Interviewer: How does a nanobody grip a surface made largely of loops, where exposed backbone and charged side chains lie among hydrophobic patches? That is the problem at this site on pyruvate kinase from Enterobacterales.

The target sequence is: MQPWRAFCLGAEKIPSINVSKHRLDVQFDNVEEAIAMSAMYAANHLKGVTAIITMTESGRTALMTSRISSGLPIFAMSRHERTLNLTALYRGVTPVHFDSANDGVAAASEAVNLLRDKGYLMSGDLVIVTQGDVMSTVGSTNTTRILTVE

The starting nanobody is: DVQLVESGGGLVQPGGSLRLSCAASGFTVNTYAMGWFRQAPGKEREFIGAIRPSGDKPFYAISEKGRFTISRDNSKNTLYLQMNSLRPEDTAVYYCAKNDRRYLGPLALASYWGQGTLVTVSS

Modelled complex:
């Protein structure tokens, strides 16, 4: 069973449709789950998205996104080796070390540029980034961004 | 069957130039994103640059800016890497890669790679 989609859930093959209606009806216990679901819905319904980037201190957002099928690669970016090692166990997740003094969109752009320079993304790709307001705070993921790789 | 075969590596003096070739079979080079990577002994594989199916300008990693040029010849089904002003730190095995999907997906995670061609830059 598959199905879901953006701001809700959605899509593969064909889509089988859809989403899954039951994913749309789910109430989330916390902001991180809602952000993970919104990212996955966008990834599955916006044409041209090539990857999901989760900027995470604990790995929890990467776990949540890996459990929701999209078929896209997920990059778990963290400064903490423990988090990188943990997320390496998640299906479809590639851990990447990332440590930045920036926050917000500047941190997101820096992370995306690092992935581009490593060959994980190509200039012109459309990607989805999840992040919090402050990179160093566990459990603070509150944002889904859609960016074009420069 | 998809195959990628690199050639053109060898020994070259610092400041010299080499042109590497990646001959493709089993697909047409202008239908998938393709690119070049290298791996020096004891180091992780490093991305050099890539070119899209559309034939637009290639994208290059910042570290290789200006010295390397990626091109392709559709009539020979071949991807090229022109390397100029070579330095000893360019010594590595050079690989070409083909994206799994036509327009999407990370080239560094691709399933299709050549065997590599060794470039040695030393005086």
């Amino acid at each position: 069973m598959q199905p879901w989609r953006a701001f809700c859930l959605g899509a593969e093959k064909i889509p089988s449709i859809n989403v899954s209606k039951h994913r749309l009806d789910v109430q989330f216990d916390n902001v991180e789950e809602a952000i993970a679901m919104s990212a996955m819905y966008a990834a599955n319904h916006l044409k041209g998205v090539t990857a999901i980037i989760t900027m995470t201190e604990s790995g929890r957002t990467a776990l949540m996104t890996s459990r929701i099928s999209s078929g896209l690669p997920i990059f778990a970016m963290s400064r903490h080796e423990r988090t990188l090692n943990l997320t390496a166990l998640y299906r479809g997740v590639t851990p990447v070390h990332f440590d930045s003094a920036n926050d917000g969109v500047a941190a997101a752009s820096e992370a995306v540029n690092l992935l581009r320079d490593k060959g994980y993304l190509m200039s012109g790709d459309l990607v989805i980034v999840t992040q919090g307001d402050v990179m160093s705070t566990v459990g603070s993921t509150n944002t889904t961004r859609i960016l074009t790789v420069e | 069957d998809v195959q990628l075969v690199e050639s053109g590596g060898g020994l070259v003096q610092p400041g010299g130039s080499l042109r590497l070739s990646c001959a493709a079979s089993g697909f047409t080079v202008n239908t998938y994103a393709m690119g070049w990577f290298r791996q020096a002994p004891g180091k992780e594989r490093e991305f050099i640059g890539a070119i899209r199916p559309s034939g637009d300008k290639p994208f290059y990693a910042i570290s290789e800016k200006g010295r390397f040029t990626i091109s392709r010849d559709n009539s020979k089904n071949t991807l090229y890497l022109q390397m100029n002003s070579l330095r000893p730190e360019d010594t590595a095995v050079y690989y070409c890669a083909k994206n799994d999907r036509r327009y999407l997906g990370p080239l560094a995670l691709a399933s299709y790679w050549g065997q590599g061609t060794l470039v040695t830059v030393s005086s």

Designer: It has to cover the nonpolar surface while finding partners for the polar groups it buries. All the structures and binding outcomes here are computational estimates, and none has been measured. Numbering runs sequentially along each chain, without an antibody scheme.

Interviewer: With the starting design as the current lead, what does p.Leu107Gly do in CDR3?

Designer: It is predicted to be severely damaging. The binder's Leu107 forms a backbone hydrogen bond with target Gly119, and the mutant cannot be placed reliably. Glycine could make that bond too, so extra flexibility or lost support for the loop may be responsible.

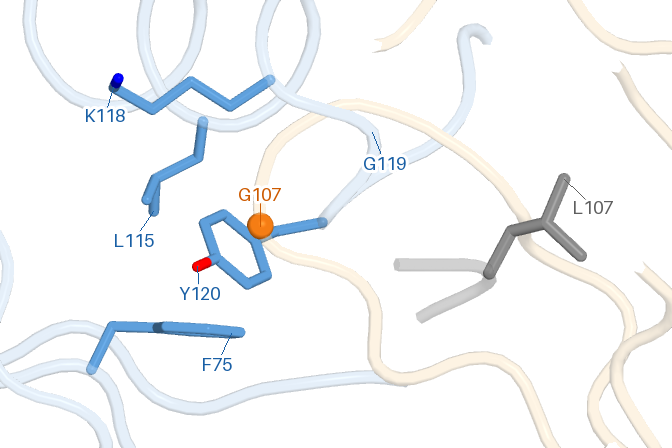
The p.Leu107Gly mutant laid onto the lead's pose, with the old side chain gray, the new residue orange and target residues, including Gly119 and Tyr120, blue. These views use one predicted model apiece and draw its polar contacts as dashes; a bond that most other predictions lack is treated as absent in the text.

Interviewer: What about p.Arg52Glu in CDR2 with p.Leu104Ile in CDR3?

Designer: That mutant is predicted to bind far more weakly. The binder's Arg52 rests against target Met122, hydrogen-bonds to the Ser123 backbone and forms a salt bridge with Asp125, while its Leu104 meets target Gly48 and Thr50. The new arrangement is uncertain. Glutamate plausibly repels Asp125, though the swaps aren't separated.

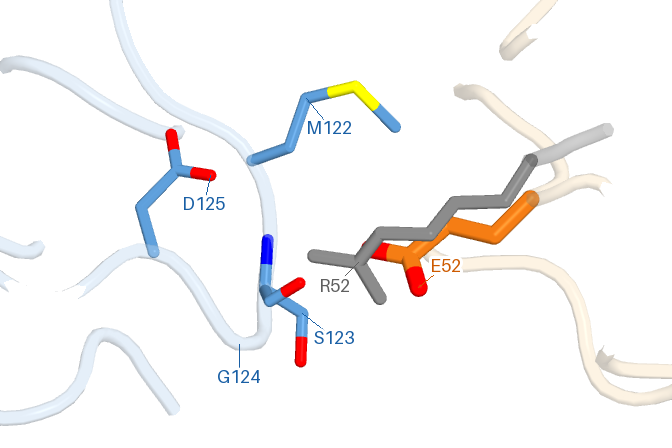
The p.Arg52Glu swap beside target Met122, Ser123 and Asp125.

Interviewer: And p.Leu104Arg with p.Ser111Asp, both in CDR3?

Designer: The pair is predicted to be tolerated, with essentially no change, so the current lead stays. Arg104 gives up leucine's contacts with target Gly48 and Thr50 and only grazes Leu72, while binder Pro106 gains contact with target Phe75. Neither serine nor aspartate at 111 engages the target consistently.

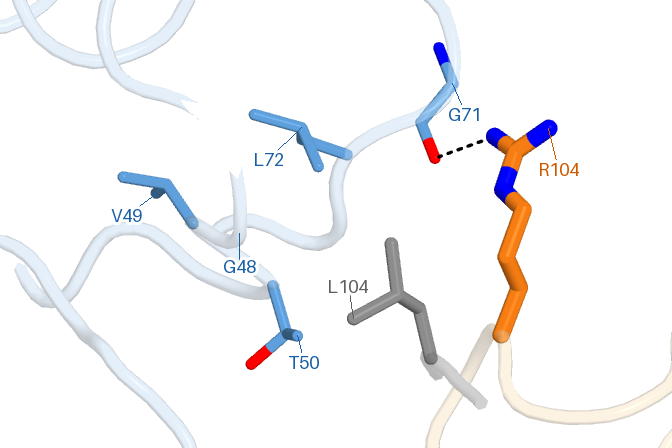
The p.Leu104Arg swap near target Gly48, Thr50 and Leu72.

Interviewer: How does p.Arg52Phe fare alongside p.Arg101Lys?

Designer: The modelled interface deteriorates sharply, leaving no dependable binding geometry. Phenylalanine might cover target Met122, but cannot reproduce arginine's polar bonds to Ser123 and Asp125. Arg101 in CDR3 only brushes target Gly71 and Leu72, making position 52 the likelier cause, though that isn't proven.

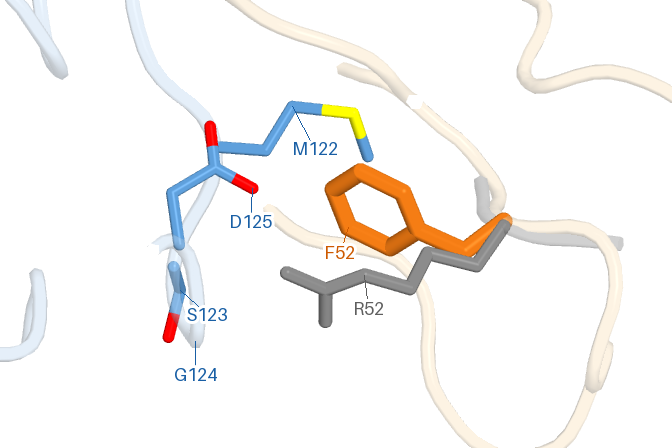
The p.Arg52Phe swap laid onto the lead's pose, with target Met122, Ser123 and Asp125.

Interviewer: What happens with p.Phe59Leu in CDR2?

Designer: Predicted binding is far worse. The binder's Phe59 lies against target Arg116 and Ser123, and with leucine the complex is poorly defined. A flat ring may cover that surface in a way a branched side chain cannot.

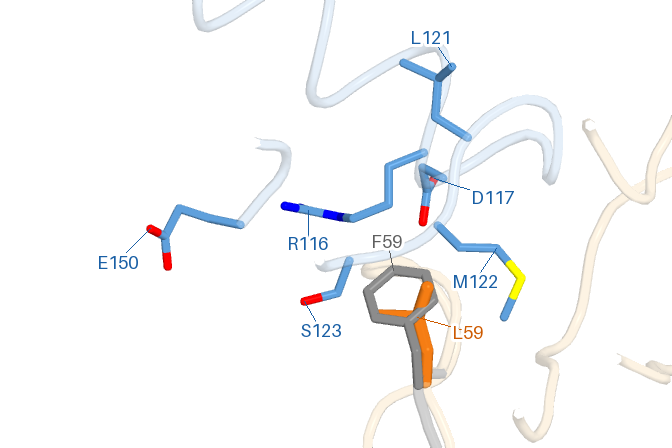
The p.Phe59Leu swap with target Arg116, Met122 and Ser123.

Interviewer: And the opposite exchange in CDR3, p.Leu109Phe?

Designer: It too is predicted to be highly damaging. The binder's Leu109 nestles against the target's aromatic Phe75 and Tyr120. A larger, stiffer side chain may crowd them, but the mutant yields no trustworthy placement to confirm that.

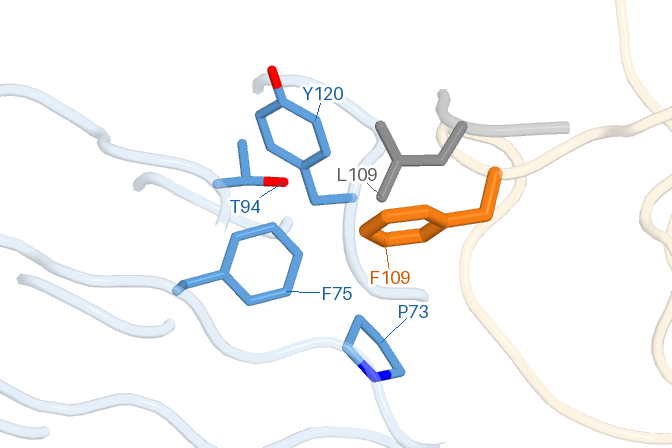
The p.Leu109Phe swap near target Pro73, Phe75 and Tyr120.

Interviewer: What does p.Ile51Leu do in CDR2?

Designer: This mutant is predicted to bind worse, and its position on the target is unresolved. The binder's Ile51 only skims target Met122, so direct contacts don't explain the loss. Altered branching might disturb the support for neighbouring Arg52.

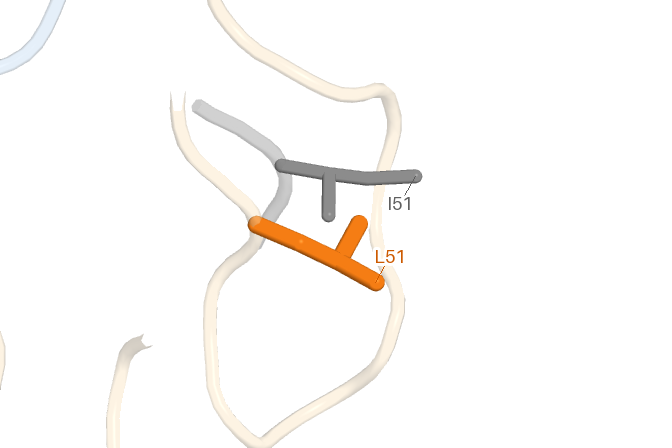
The p.Ile51Leu swap, with no target residue close enough to be drawn.

Interviewer: How about p.Phe59Val?

Designer: The modelled interface deteriorates greatly, and no convincing complex emerges. Valine is hydrophobic but probably too short to replace the ring against target Arg116 and Ser123. As with leucine, being nonpolar seems insufficient here.

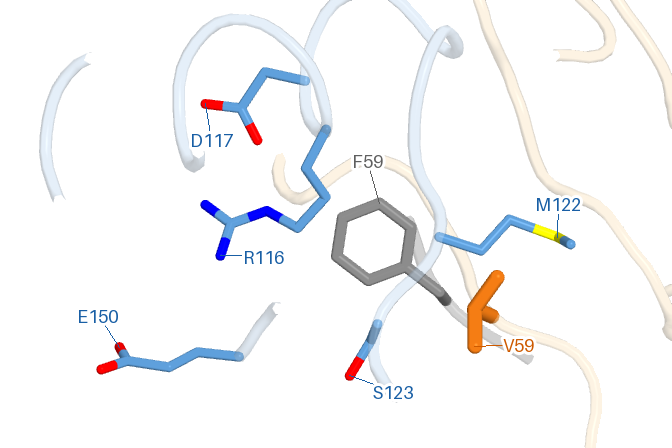
The p.Phe59Val swap with target Arg116, Met122 and Ser123.

Interviewer: Suppose p.Arg52Thr is combined with p.Leu109Ile?

Designer: Binding is predicted to be much weaker, so the starting design remains the current lead. The mutant's contacts can't be assigned reliably. Threonine lacks the reach and charge for arginine's salt bridge to target Asp125, and isoleucine changes the shape offered to Phe75 and Tyr120. Either or both could matter.

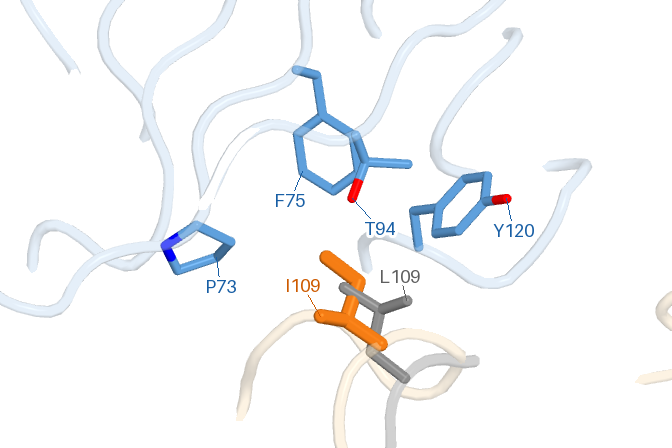
The p.Leu109Ile swap near target Phe75, Thr94 and Tyr120.

Interviewer: What does p.Leu104Arg do by itself?

Designer: It is predicted to be advantageous, and this mutant becomes the current lead. Where leucine touches target Gly48 and Thr50, arginine keeps the Thr50 contact and hydrogen-bonds to the Val49 backbone. Its hydrocarbon stem and polar tip seem suited to an exposed loop. Comparison with the earlier pair suggests that p.Ser111Asp cancels the benefit, although no direct contact at 111 explains why.

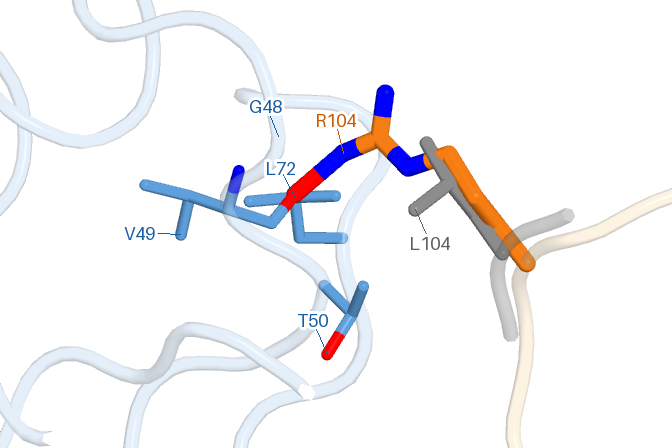
The p.Leu104Arg swap beside target Gly48, Val49 and Thr50.

Interviewer: From there, what about p.Arg104Pro with p.Pro106Ala?

Designer: The modelled interface improves greatly, and both swaps are carried into the current lead. Pro104 keeps contact with target Thr50 but gives up the Val49 hydrogen bond. Ala106 retains target Tyr120 while losing proline's contacts with Pro73 and Phe75. The gains appear elsewhere: binder Tyr103 meets target Pro73, and framework Ala61 meets target Asp117. Because proline restricts the backbone, relocating it may reshape CDR3 and let the whole nanobody sit better. This comparison cannot divide the credit between the swaps.

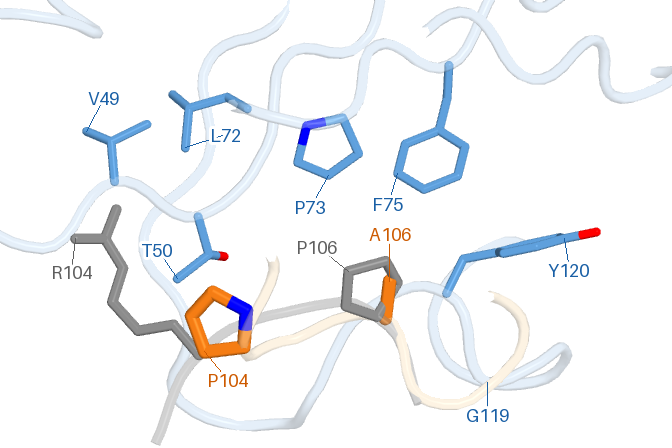
The p.Arg104Pro and p.Pro106Ala swaps with target Thr50, Pro73, Phe75 and Tyr120.

Interviewer: How does that lead respond to p.Phe59Gln with p.Ala106Tyr?

Designer: The mutant is predicted to bind far worse. Gln59 keeps the ring's current partners, target Arg116, Met122 and Ser123, and adds a hydrogen bond to the Ser123 backbone. Tyr106 reaches target Pro73 as well as Tyr120. However, binder Ala33 loses target Met122, and binder Phe47 and Ala61 lose target Asp117. The local additions may come at the cost of overall fit, with either swap responsible.

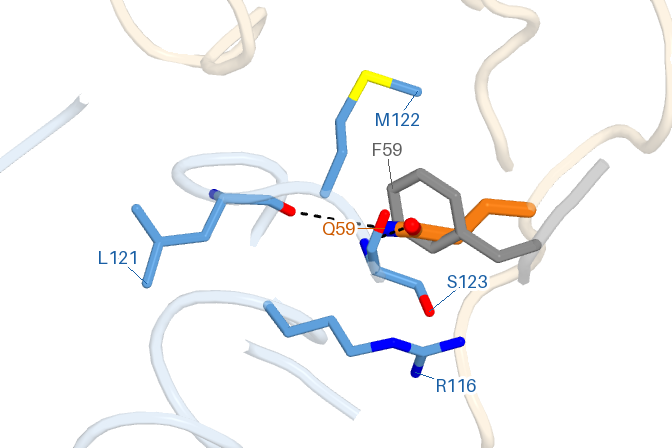
The p.Phe59Gln swap beside target Arg116, Met122 and Ser123.

Interviewer: And p.Phe59Ser with p.Tyr103Leu?

Designer: Together they are predicted to be damaging. Ser59 still touches target Met122 and Ser123 and bonds to the latter's backbone, but loses Arg116. Leu103 gives up tyrosine's contact with target Pro73 without a lasting replacement. Elsewhere, binder Ala50 replaces Ala33 against target Met122, the binder's Ile62 backbone hydrogen-bonds to target Asp117, and binder Leu109 loses target Phe75. The new polar bonds apparently don't compensate for removing both rings.

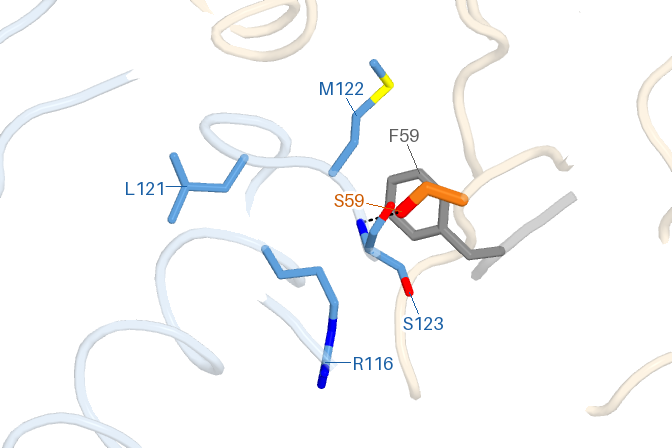
The p.Phe59Ser swap beside target Arg116, Met122 and Ser123.

Interviewer: What is the effect of p.Pro104Val?

Designer: Much weaker binding is predicted. Valine touches target Thr50 as proline does, yet binder Ala61 parts from target Asp117 and binder Tyr103 from target Pro73. That suggests proline contributes through loop shape, helping to position other residues.

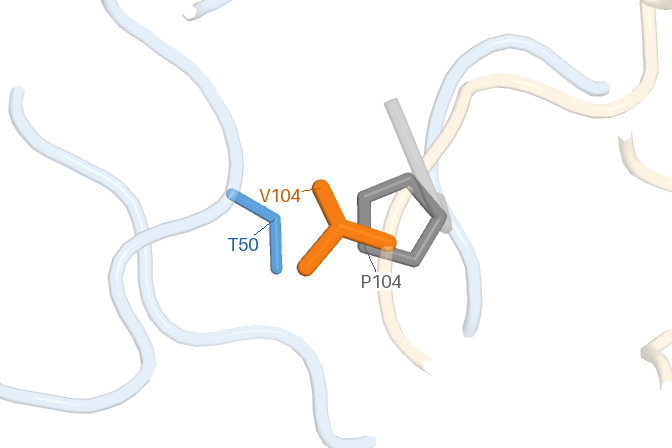
The p.Pro104Val swap next to target Thr50.

Interviewer: What about the adjacent p.Gly105Tyr?

Designer: The modelled interface deteriorates. The binder's Gly105 sits just within reach of target Thr50, Asp125 and the stretch from Gly119 to Met122. Tyrosine makes fuller contact with Thr50 and Asp125, and binder Tyr103 gains target Leu72, so the contacts don't account for the decline. The loop may need glycine's backbone freedom, or the ring may shield charged Asp125 from water.

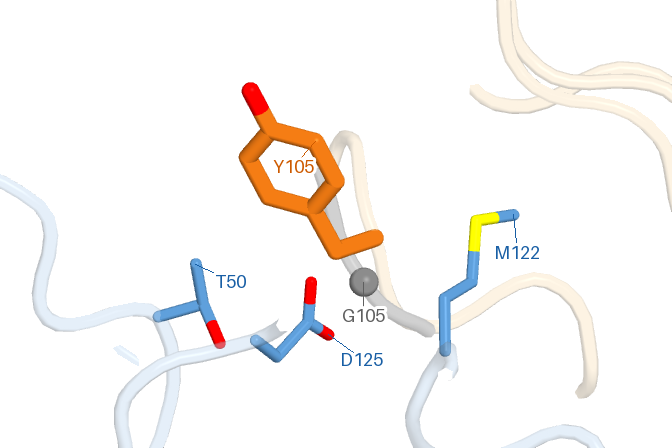
The p.Gly105Tyr swap with target Thr50, Met122 and Asp125.

Interviewer: And p.Pro104Leu?

Designer: It is predicted to be strongly damaging, and the current lead stands. Leucine keeps target Thr50 and adds Pro73, while binder Arg101 gains a hydrogen bond to the target's Gly71 backbone. As with valine, though, binder Ala61 loses target Asp117 and binder Tyr103 loses target Pro73. Since Ala106 is present throughout, Pro104 itself matters in this setting, probably by constraining the loop.

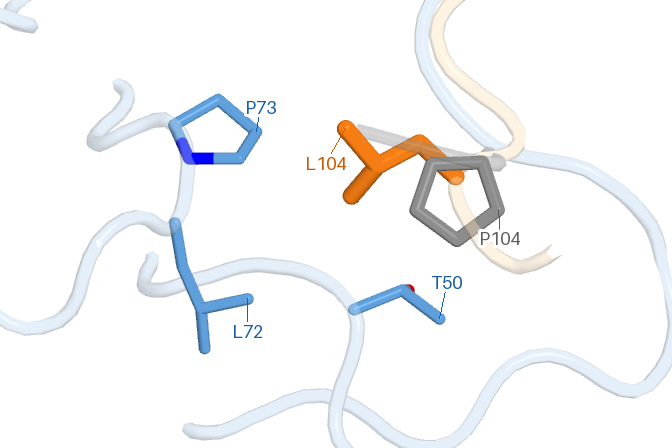
The p.Pro104Leu swap near target Thr50, Leu72 and Pro73.

Interviewer: Which design ranks highest overall?

Designer: The one differing from the start by p.Leu104Pro and p.Pro106Ala. It is predicted to bind far better than the starting nanobody, and its interface is modelled with confidence.

Its sequence is: DVQLVESGGGLVQPGGSLRLSCAASGFTVNTYAMGWFRQAPGKEREFIGAIRPSGDKPFYAISEKGRFTISRDNSKNTLYLQMNSLRPEDTAVYYCAKNDRRYPGALALASYWGQGTLVTVSS

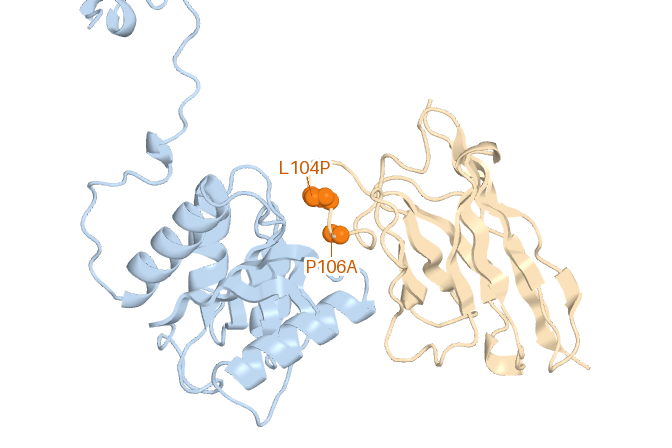
The whole final complex, with the target pale blue, the binder pale orange and the side chains from p.Leu104Pro and p.Pro106Ala as orange spheres.

Interviewer: So what does this target want from a binder?

Designer: The predictions favor a binder that surrounds the target's Arg116 to Asp125 segment. In CDR2, that means arginine at 52, pairing with target Asp125 and the Ser123 backbone, phenylalanine at 59 across target Arg116, Met122 and Ser123, and isoleucine retained at 51. Ala33 in CDR1 also meets Met122, while framework Phe47, Ala61 and Ile62 gather around target Asp117.

In CDR3, they favor proline at 104 against target Thr50, followed by small residues, glycine and alanine, with Tyr103 resting on target Pro73. The backbones of binder Leu107 and Ala108 bond to target Gly119, and leucine at 109 fits against target Phe75 and Tyr120.

They disfavor glycine at 107, aromatic bulk at 105 or 109, and valine or leucine in place of Phe59 or Pro104. Every mutant lacking Arg52 also fares far worse, though each carries another swap. An added contact is no guarantee of a predicted gain, especially when contacts elsewhere on the interface are lost.